Mutating a nanobody against a Fis family transcriptional regulator

The starting design is a 115-residue nanobody modelled against a Fis family transcriptional regulator from Arthrobacter, possibly a single domain of that protein. All structures and outcomes here are computed predictions, untested by experiment.

Target sequence: MSPAYREVMRWDALFDDLEAQLESAATRGQENEIRERTRVEQSRLTLVQRLTGHLDRPLGVTTRGGRSLTGLLTTVGSAWIAVLVEGRSIIVPLQSLSSVRGLGRGVGQPLTGVGARLGLGSALRALSRDRAQVSIWLIAPAARTTGVIDRVGADFLDLGLAGPGDGRRGTAMRDLLTVPFASIDTLDAATTPE

Starting design: QVQLVESGGALVQPGGSLRLSCAASGFTSPIRFVRWYRQAPGKEREWVAGMRVIRSRISYEDSVKGRFTISRDDARNTVYLQMNSLKPEDTAVYYCNVLADRDYWGQGTQVTVSS

This is the structural model for those sequences.
Amino acid sequence: MSPAYREVMRWDALFDDLEAQLESAATRGQENEIRERTRVEQSRLTLVQRLTGHLDRPLGVTTRGGRSLTGLLTTVGSAWIAVLVEGRSIIVPLQSLSSVRGLGRGVGQPLTGVGARLGLGSALRALSRDRAQVSIWLIAPAARTTGVIDRVGADFLDLGLAGPGDGRRGTAMRDLLTVPFASIDTLDAATTPE
Amino acid sequence: QVQLVESGGALVQPGGSLRLSCAASGFTSPIRFVRWYRQAPGKEREWVAGMRVIRSRISYEDSVKGRFTISRDDARNTVYLQMNSLKPEDTAVYYCNVLADRDYWGQGTQVTVSS
């Protein structure tokens, strides 16, 4: 089994844990909701609600960094989604989306409680605790950088820049790259470029 | 060696039912998703139904929801698509797809709905 496939399986497990938290919060918050059409006026419909109605369905997304992804929508957080492309989970912040293709007519329920608090930082903290090697595509200037997430703040992360698979932190204070969430186009496991 | 073998395609009248099977063998990696696609003549292949294996989360394309049911028999390592209330527009070659370490595709089985 290749090292790249082993990382894909680790990412699957991490996202399964995050999805379980999201599903538990949704179940607790949505008991006795009657009909989706009776709850939401069209003018108040959010993109998150549109996306949540299409979990595990194919979609295409175009990002502000100019990337096109076609895959399965596997996770919807309050400010991010995960798209499974050729076996790999790619995190896309909602603010990075330029367009989405392939949504049907369904609408999901609003995220509430714990689900509303599972923002991009929550997903990134899970990756940081796992010490996952990640690849980050930046919006502008377009660039790709690879490292281990060292810290996740409220609206930024620190990426420890090291050689592939090493995750060294010995000189991390001078080798850190600070990335605002607003600069992230997509983020995935550190593997060969697409 | 991984193999996916679809079966159950047939000619059926509108309103009829069919059950497609996809026998999976030779997988050494965990199966993550099982899906059905179809391709009508002159059209692009389209997704029909899917199941995330770990939590058995199921989804359907809007035009088949309520008529088609995806299921899995773990003991036989087989995926099914029960198709009820078939319409002429359901005529297509139906493909089984399994995502494990990568996507695997079957050869397809022909479904024809005609009076």

Residues are numbered sequentially along each chain, not by an antibody scheme. The binder's CDR2 arginines R52, R55 and R57 face an acidic patch formed by the target's helical D16, E19 and E23 and strand residue D56. In CDR1, R32 pairs with target D12, while F33 lies on the target's strand residues L72 and L84, the latter shared with L99 of CDR3. Framework residues W47 and D62 meet target R57. Each round mutates the best design so far, called the template.

Round 1. Against the target, R57->Y in CDR2 makes for a much worse predicted binder. The arginine forms salt bridges with target E23 and D56, rests on L55 and hydrogen-bonds to the T74 backbone. With tyrosine, the binder cannot be placed reliably, probably because a neutral ring cannot replace a cation between acidic side chains.

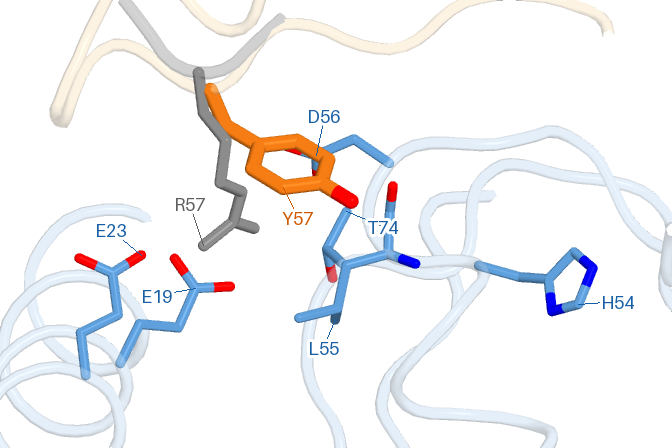
R57->Y laid onto the template's pose near target E23, D56 and T74, with the old side chain gray, the new one orange and target residues blue. Only one of the repeated predictions is pictured each time, with dashes for its possible hydrogen bonds; some don't hold up in repeat predictions, and the text doesn't count them.

Round 2. With D101->G in CDR3, predicted binding is down relative to the template. The aspartate lies against target Y5, whereas the glycine variant has no dependable pose. Glycine may loosen the loop, so the lost contact need not be the cause.

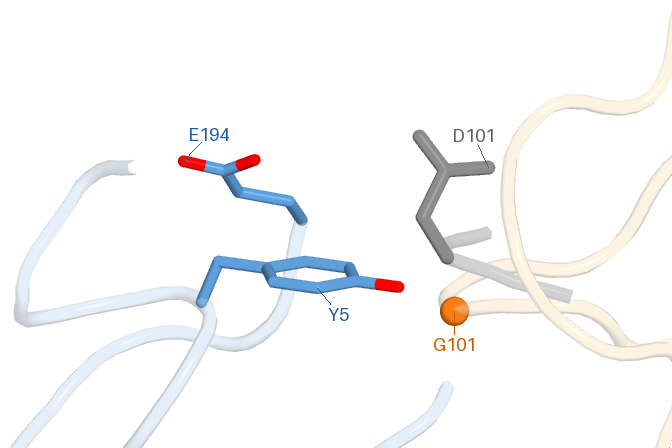
D101->G with target Y5 and E194.

Round 3. Together, I54->L, R57->Y, L99->F and D103->V likely disfavor complex formation strongly. Binder I54 and D103 only graze target D16 and E86, while L99 sits on L84 and G87. The variant's placement is uncertain. R57->Y is damaging alone, so little can be concluded about the other three.

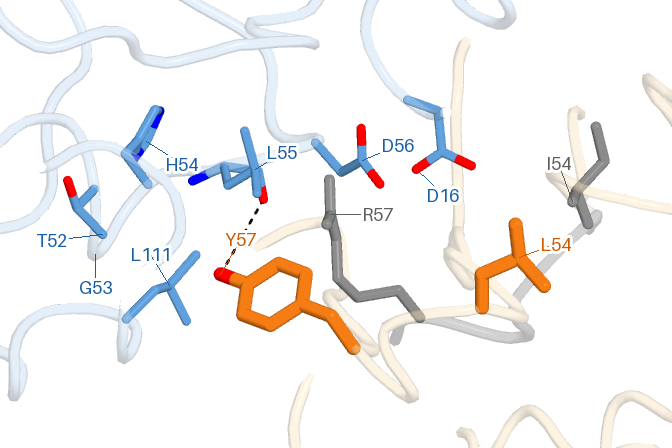
R57->Y and I54->L with target D16, L55 and D56.

Round 4. In this model, I54->S in CDR2 appears to leave the binder better at binding the target, and the variant becomes the template. Both side chains merely brush target D16, although binder R55 now also rests on E19. The contacts explain little; a small polar residue may suit these acidic surroundings better than a hydrophobic one.

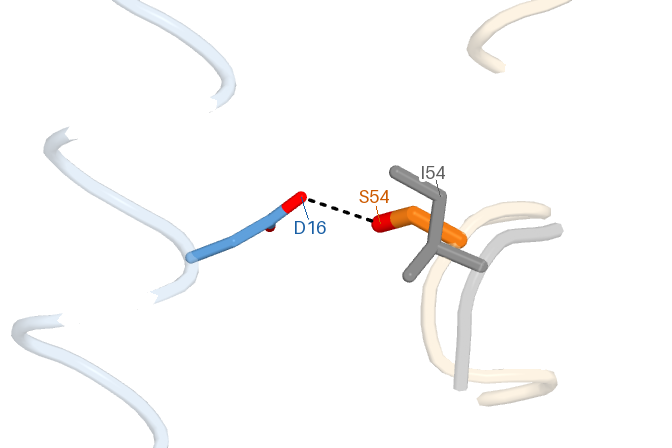
I54->S beside target D16.

Round 5. Predicted binding after S29->F, V34->L, R55->K and S56->D is better than the template's, and all four are carried forward. Binder position 29 stays on target Y5, and positions 34 and 56 make no lasting contact. K55 bridges to target E19, whereas R55 bridges to E23 and bonds to the D16 backbone. Binder F33 gains target T74, while S59 loses its bond to the target's D56 backbone and L99 leaves G87. No single mutation can be credited.

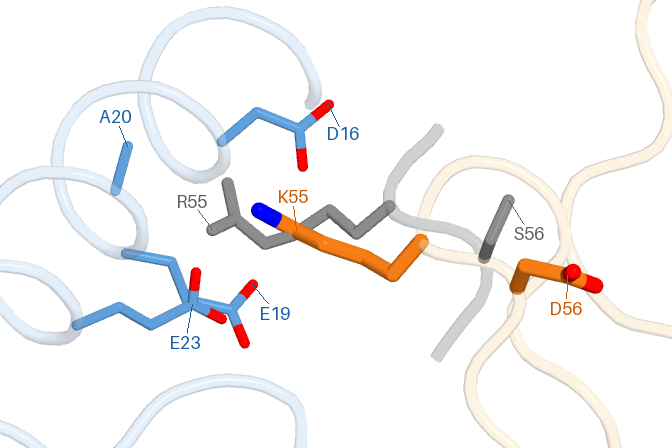
R55->K and S56->D with target D16, E19 and E23.

Round 6. The combination F29->S, L34->V, S54->I and K55->R makes for a far worse predicted binder. These reversions restore the starting sequence except at binder position 56. R55 bridges to both target E19 and E23, and binder S59 regains its backbone bond, so the contacts do not account for the decline. Losing the favorable S54 may contribute.

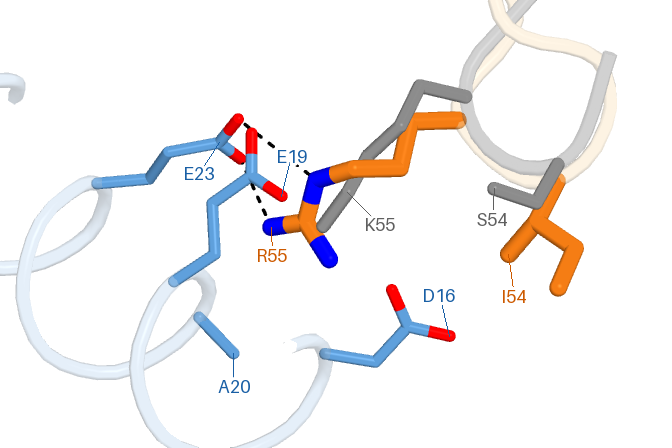
K55->R and S54->I with target D16, E19 and E23.

Round 7. With P30->R, R57->K, S59->L and D103->Y, predicted binding is sharply down. In the template, binder P30 lies on target Y5 and M9, S59 on target R57, and binder R57 bridges to E19, E23 and D56. The variant has no trustworthy pose. Lysine keeps the charge but may not span several acids as arginine does, though the other mutations could equally be responsible.

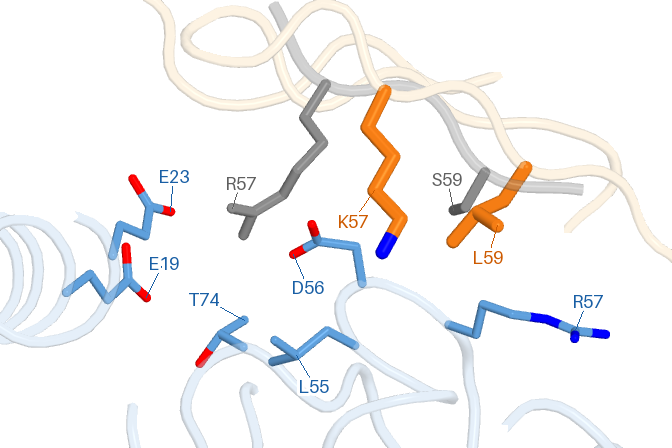
R57->K and S59->L with target E19, E23, D56 and R57.

Round 8. S54->T, R57->L, S59->P and D103->I together likely weigh heavily against complex formation. The binder again cannot be positioned with confidence. Leucine cannot form the salt bridges of binder R57, and proline may distort the strand at position 59, but these effects are not separated.

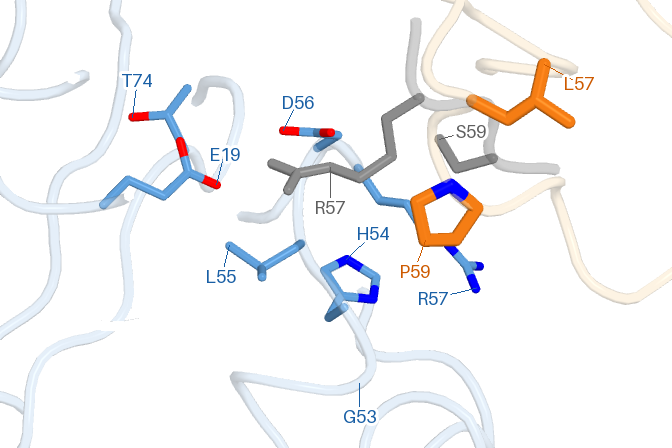
R57->L and S59->P laid onto the template's pose near target E19, D56 and R57.

Round 9. In this model, L99->I in CDR3 appears to improve binding, and it joins the template. Both isomers pack against target L84, and the only contact that changes is the loss of binder D101's with Y5. Isoleucine's branching may fit this hydrophobic spot or steady the loop better, although the contacts do not show it.

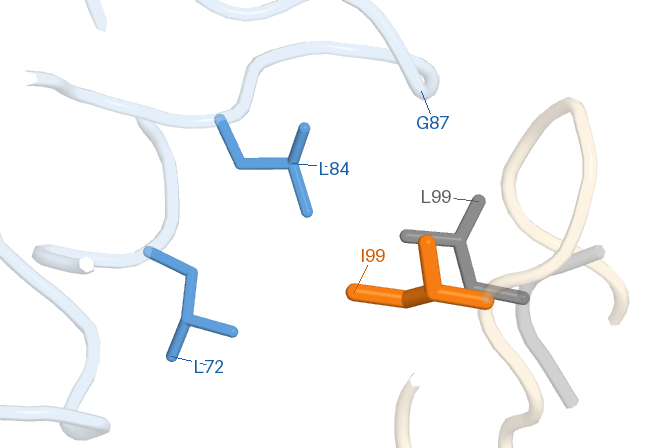
L99->I with target L72, L84 and G87.

Round 10. Predicted binding after I99->T is worse than the template's. Threonine only skims target L84 and G87, and binder R32 also loses its contact with L84. Since threonine branches like isoleucine, the position seems to need nonpolar bulk, and branching alone is not enough.

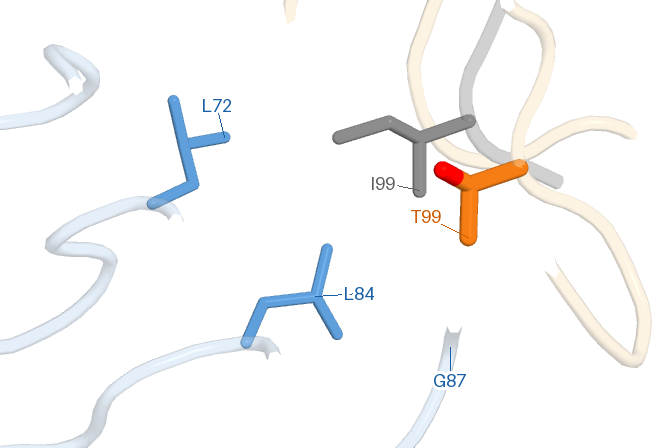
I99->T with target L72, L84 and G87.

Round 11. F29->S in CDR1 makes for an essentially unchanged predicted binder, and the template keeps F29. Serine still meets target Y5. Binder R57 and D101 regain target L55 and Y5, respectively, while binder K65 approaches the like-charged target R57. The aromatic ring therefore seems to contribute little to the gain in round 5.

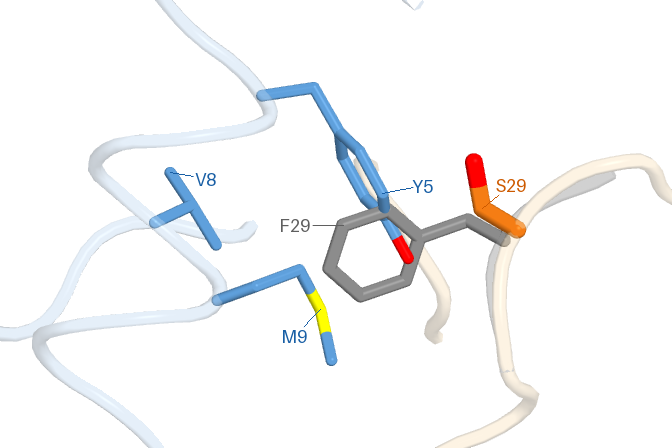
F29->S with target Y5, V8 and M9.

Round 12. With F33->L in CDR1, predicted binding is far below the template's. Phenylalanine covers target L72, T74 and L84, and without it no reliable pose emerges. Leucine is also hydrophobic, which suggests that this strand surface needs the breadth and flatness of a ring.

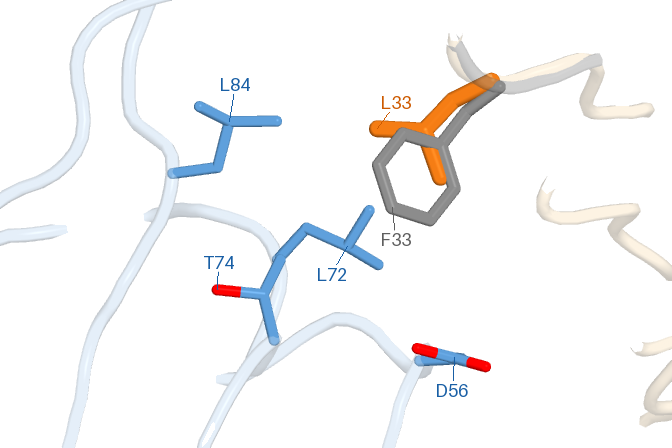
F33->L laid onto the template's pose near target L72, T74 and L84.

Round 13. F29->Y likely leaves complex formation about as it is, and is not adopted. Tyrosine lies against target Y5 just as phenylalanine does. With serine also tolerated, this contact appears indifferent to both size and polarity.

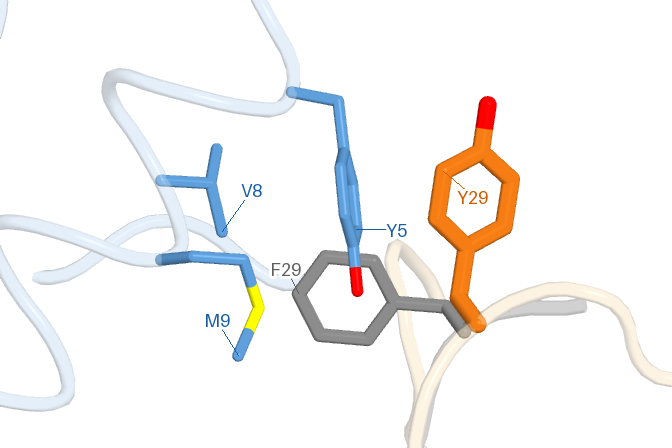
F29->Y with target Y5, V8 and M9.

Round 14. In this model, R52->K, R57->V, S59->D and R102->Y appear to leave the binder much worse at binding the target. Binder R52 bridges to target D16 and D56 and bonds to the T74 backbone, whereas S59 and R102 make only glancing contacts. No dependable pose remains. Replacing R52 and R57 while adding an acid nearby plausibly spoils the match to the acidic patch, though the blame cannot be apportioned.

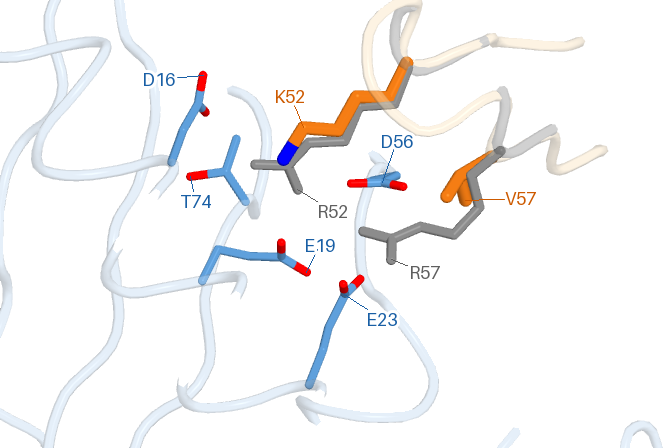
R52->K and R57->V laid onto the template's pose near target D16, E19, E23 and D56.

Round 15. Predicted binding after I99->W is far worse than the template's. Tryptophan packs on target L84 and G87, but binder R32 loses both L84 and its hydrogen bond to the G87 backbone. New contacts of binder F29, R32 and R57 with target M1, M9 and L55, respectively, do not compensate. The large ring seems to crowd R32 out of place.

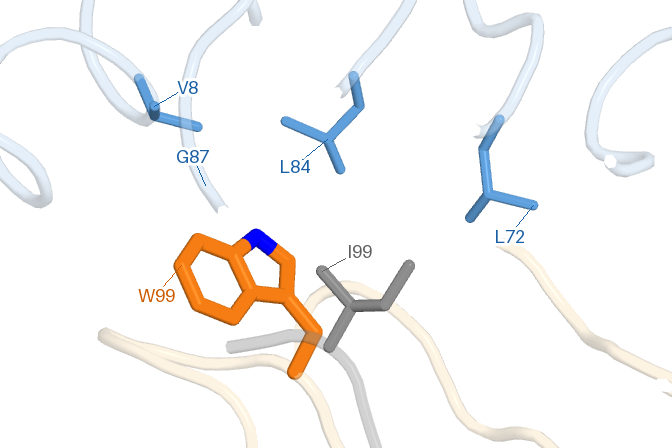
I99->W with target V8, L72, L84 and G87.

Round 16. D101->N makes for a binder predicted to be about the same, and the template stands. The aspartate by now only grazes target E86 and G87; asparagine does likewise and also brushes V8 and E194, the latter newly contacted by binder F29. The charge seems dispensable, consistent with a backbone effect of glycine in round 2.

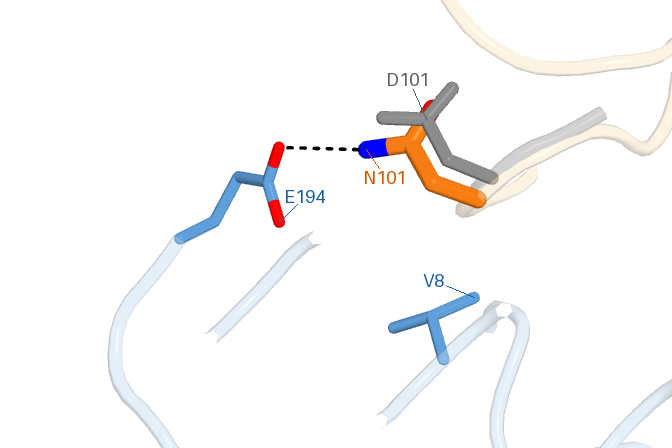
D101->N with target V8 and E194.

The best design is that of round 9, carrying S29->F, V34->L, I54->S, R55->K, S56->D and L99->I. It is predicted to bind far better than the starting design, with a confidently modelled interface.

Final design: QVQLVESGGALVQPGGSLRLSCAASGFTFPIRFLRWYRQAPGKEREWVAGMRVSKDRISYEDSVKGRFTISRDDARNTVYLQMNSLKPEDTAVYYCNVIADRDYWGQGTQVTVSS

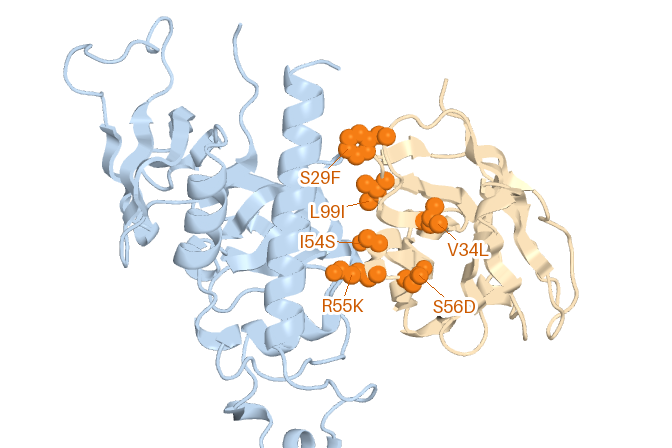
The final complex, with the target pale blue, the binder pale orange and side chains that differ from the start as orange spheres.

Against this target, the predictions favor a basic CDR2 beside a closely fitted hydrophobic patch. Binder R52, K55 and R57 engage target D16, E19, E23 and D56, and every variant lacking R57 fares much worse, although only tyrosine is tried alone. Target L72, T74 and L84 favor phenylalanine at binder position 33, and L84 a medium aliphatic residue at 99, with isoleucine the best tried. Binder R32, which holds target D12 and the G87 backbone, and W47 and D62, which meet target R57, complete the interface but are never varied. Serine is preferred to isoleucine at binder position 54, while 29 is permissive and 101 accepts aspartate or asparagine. The predictions argue against removing the charge at 57, shrinking the ring at 33 to leucine, placing a small polar or very bulky residue at 99, and using glycine at 101.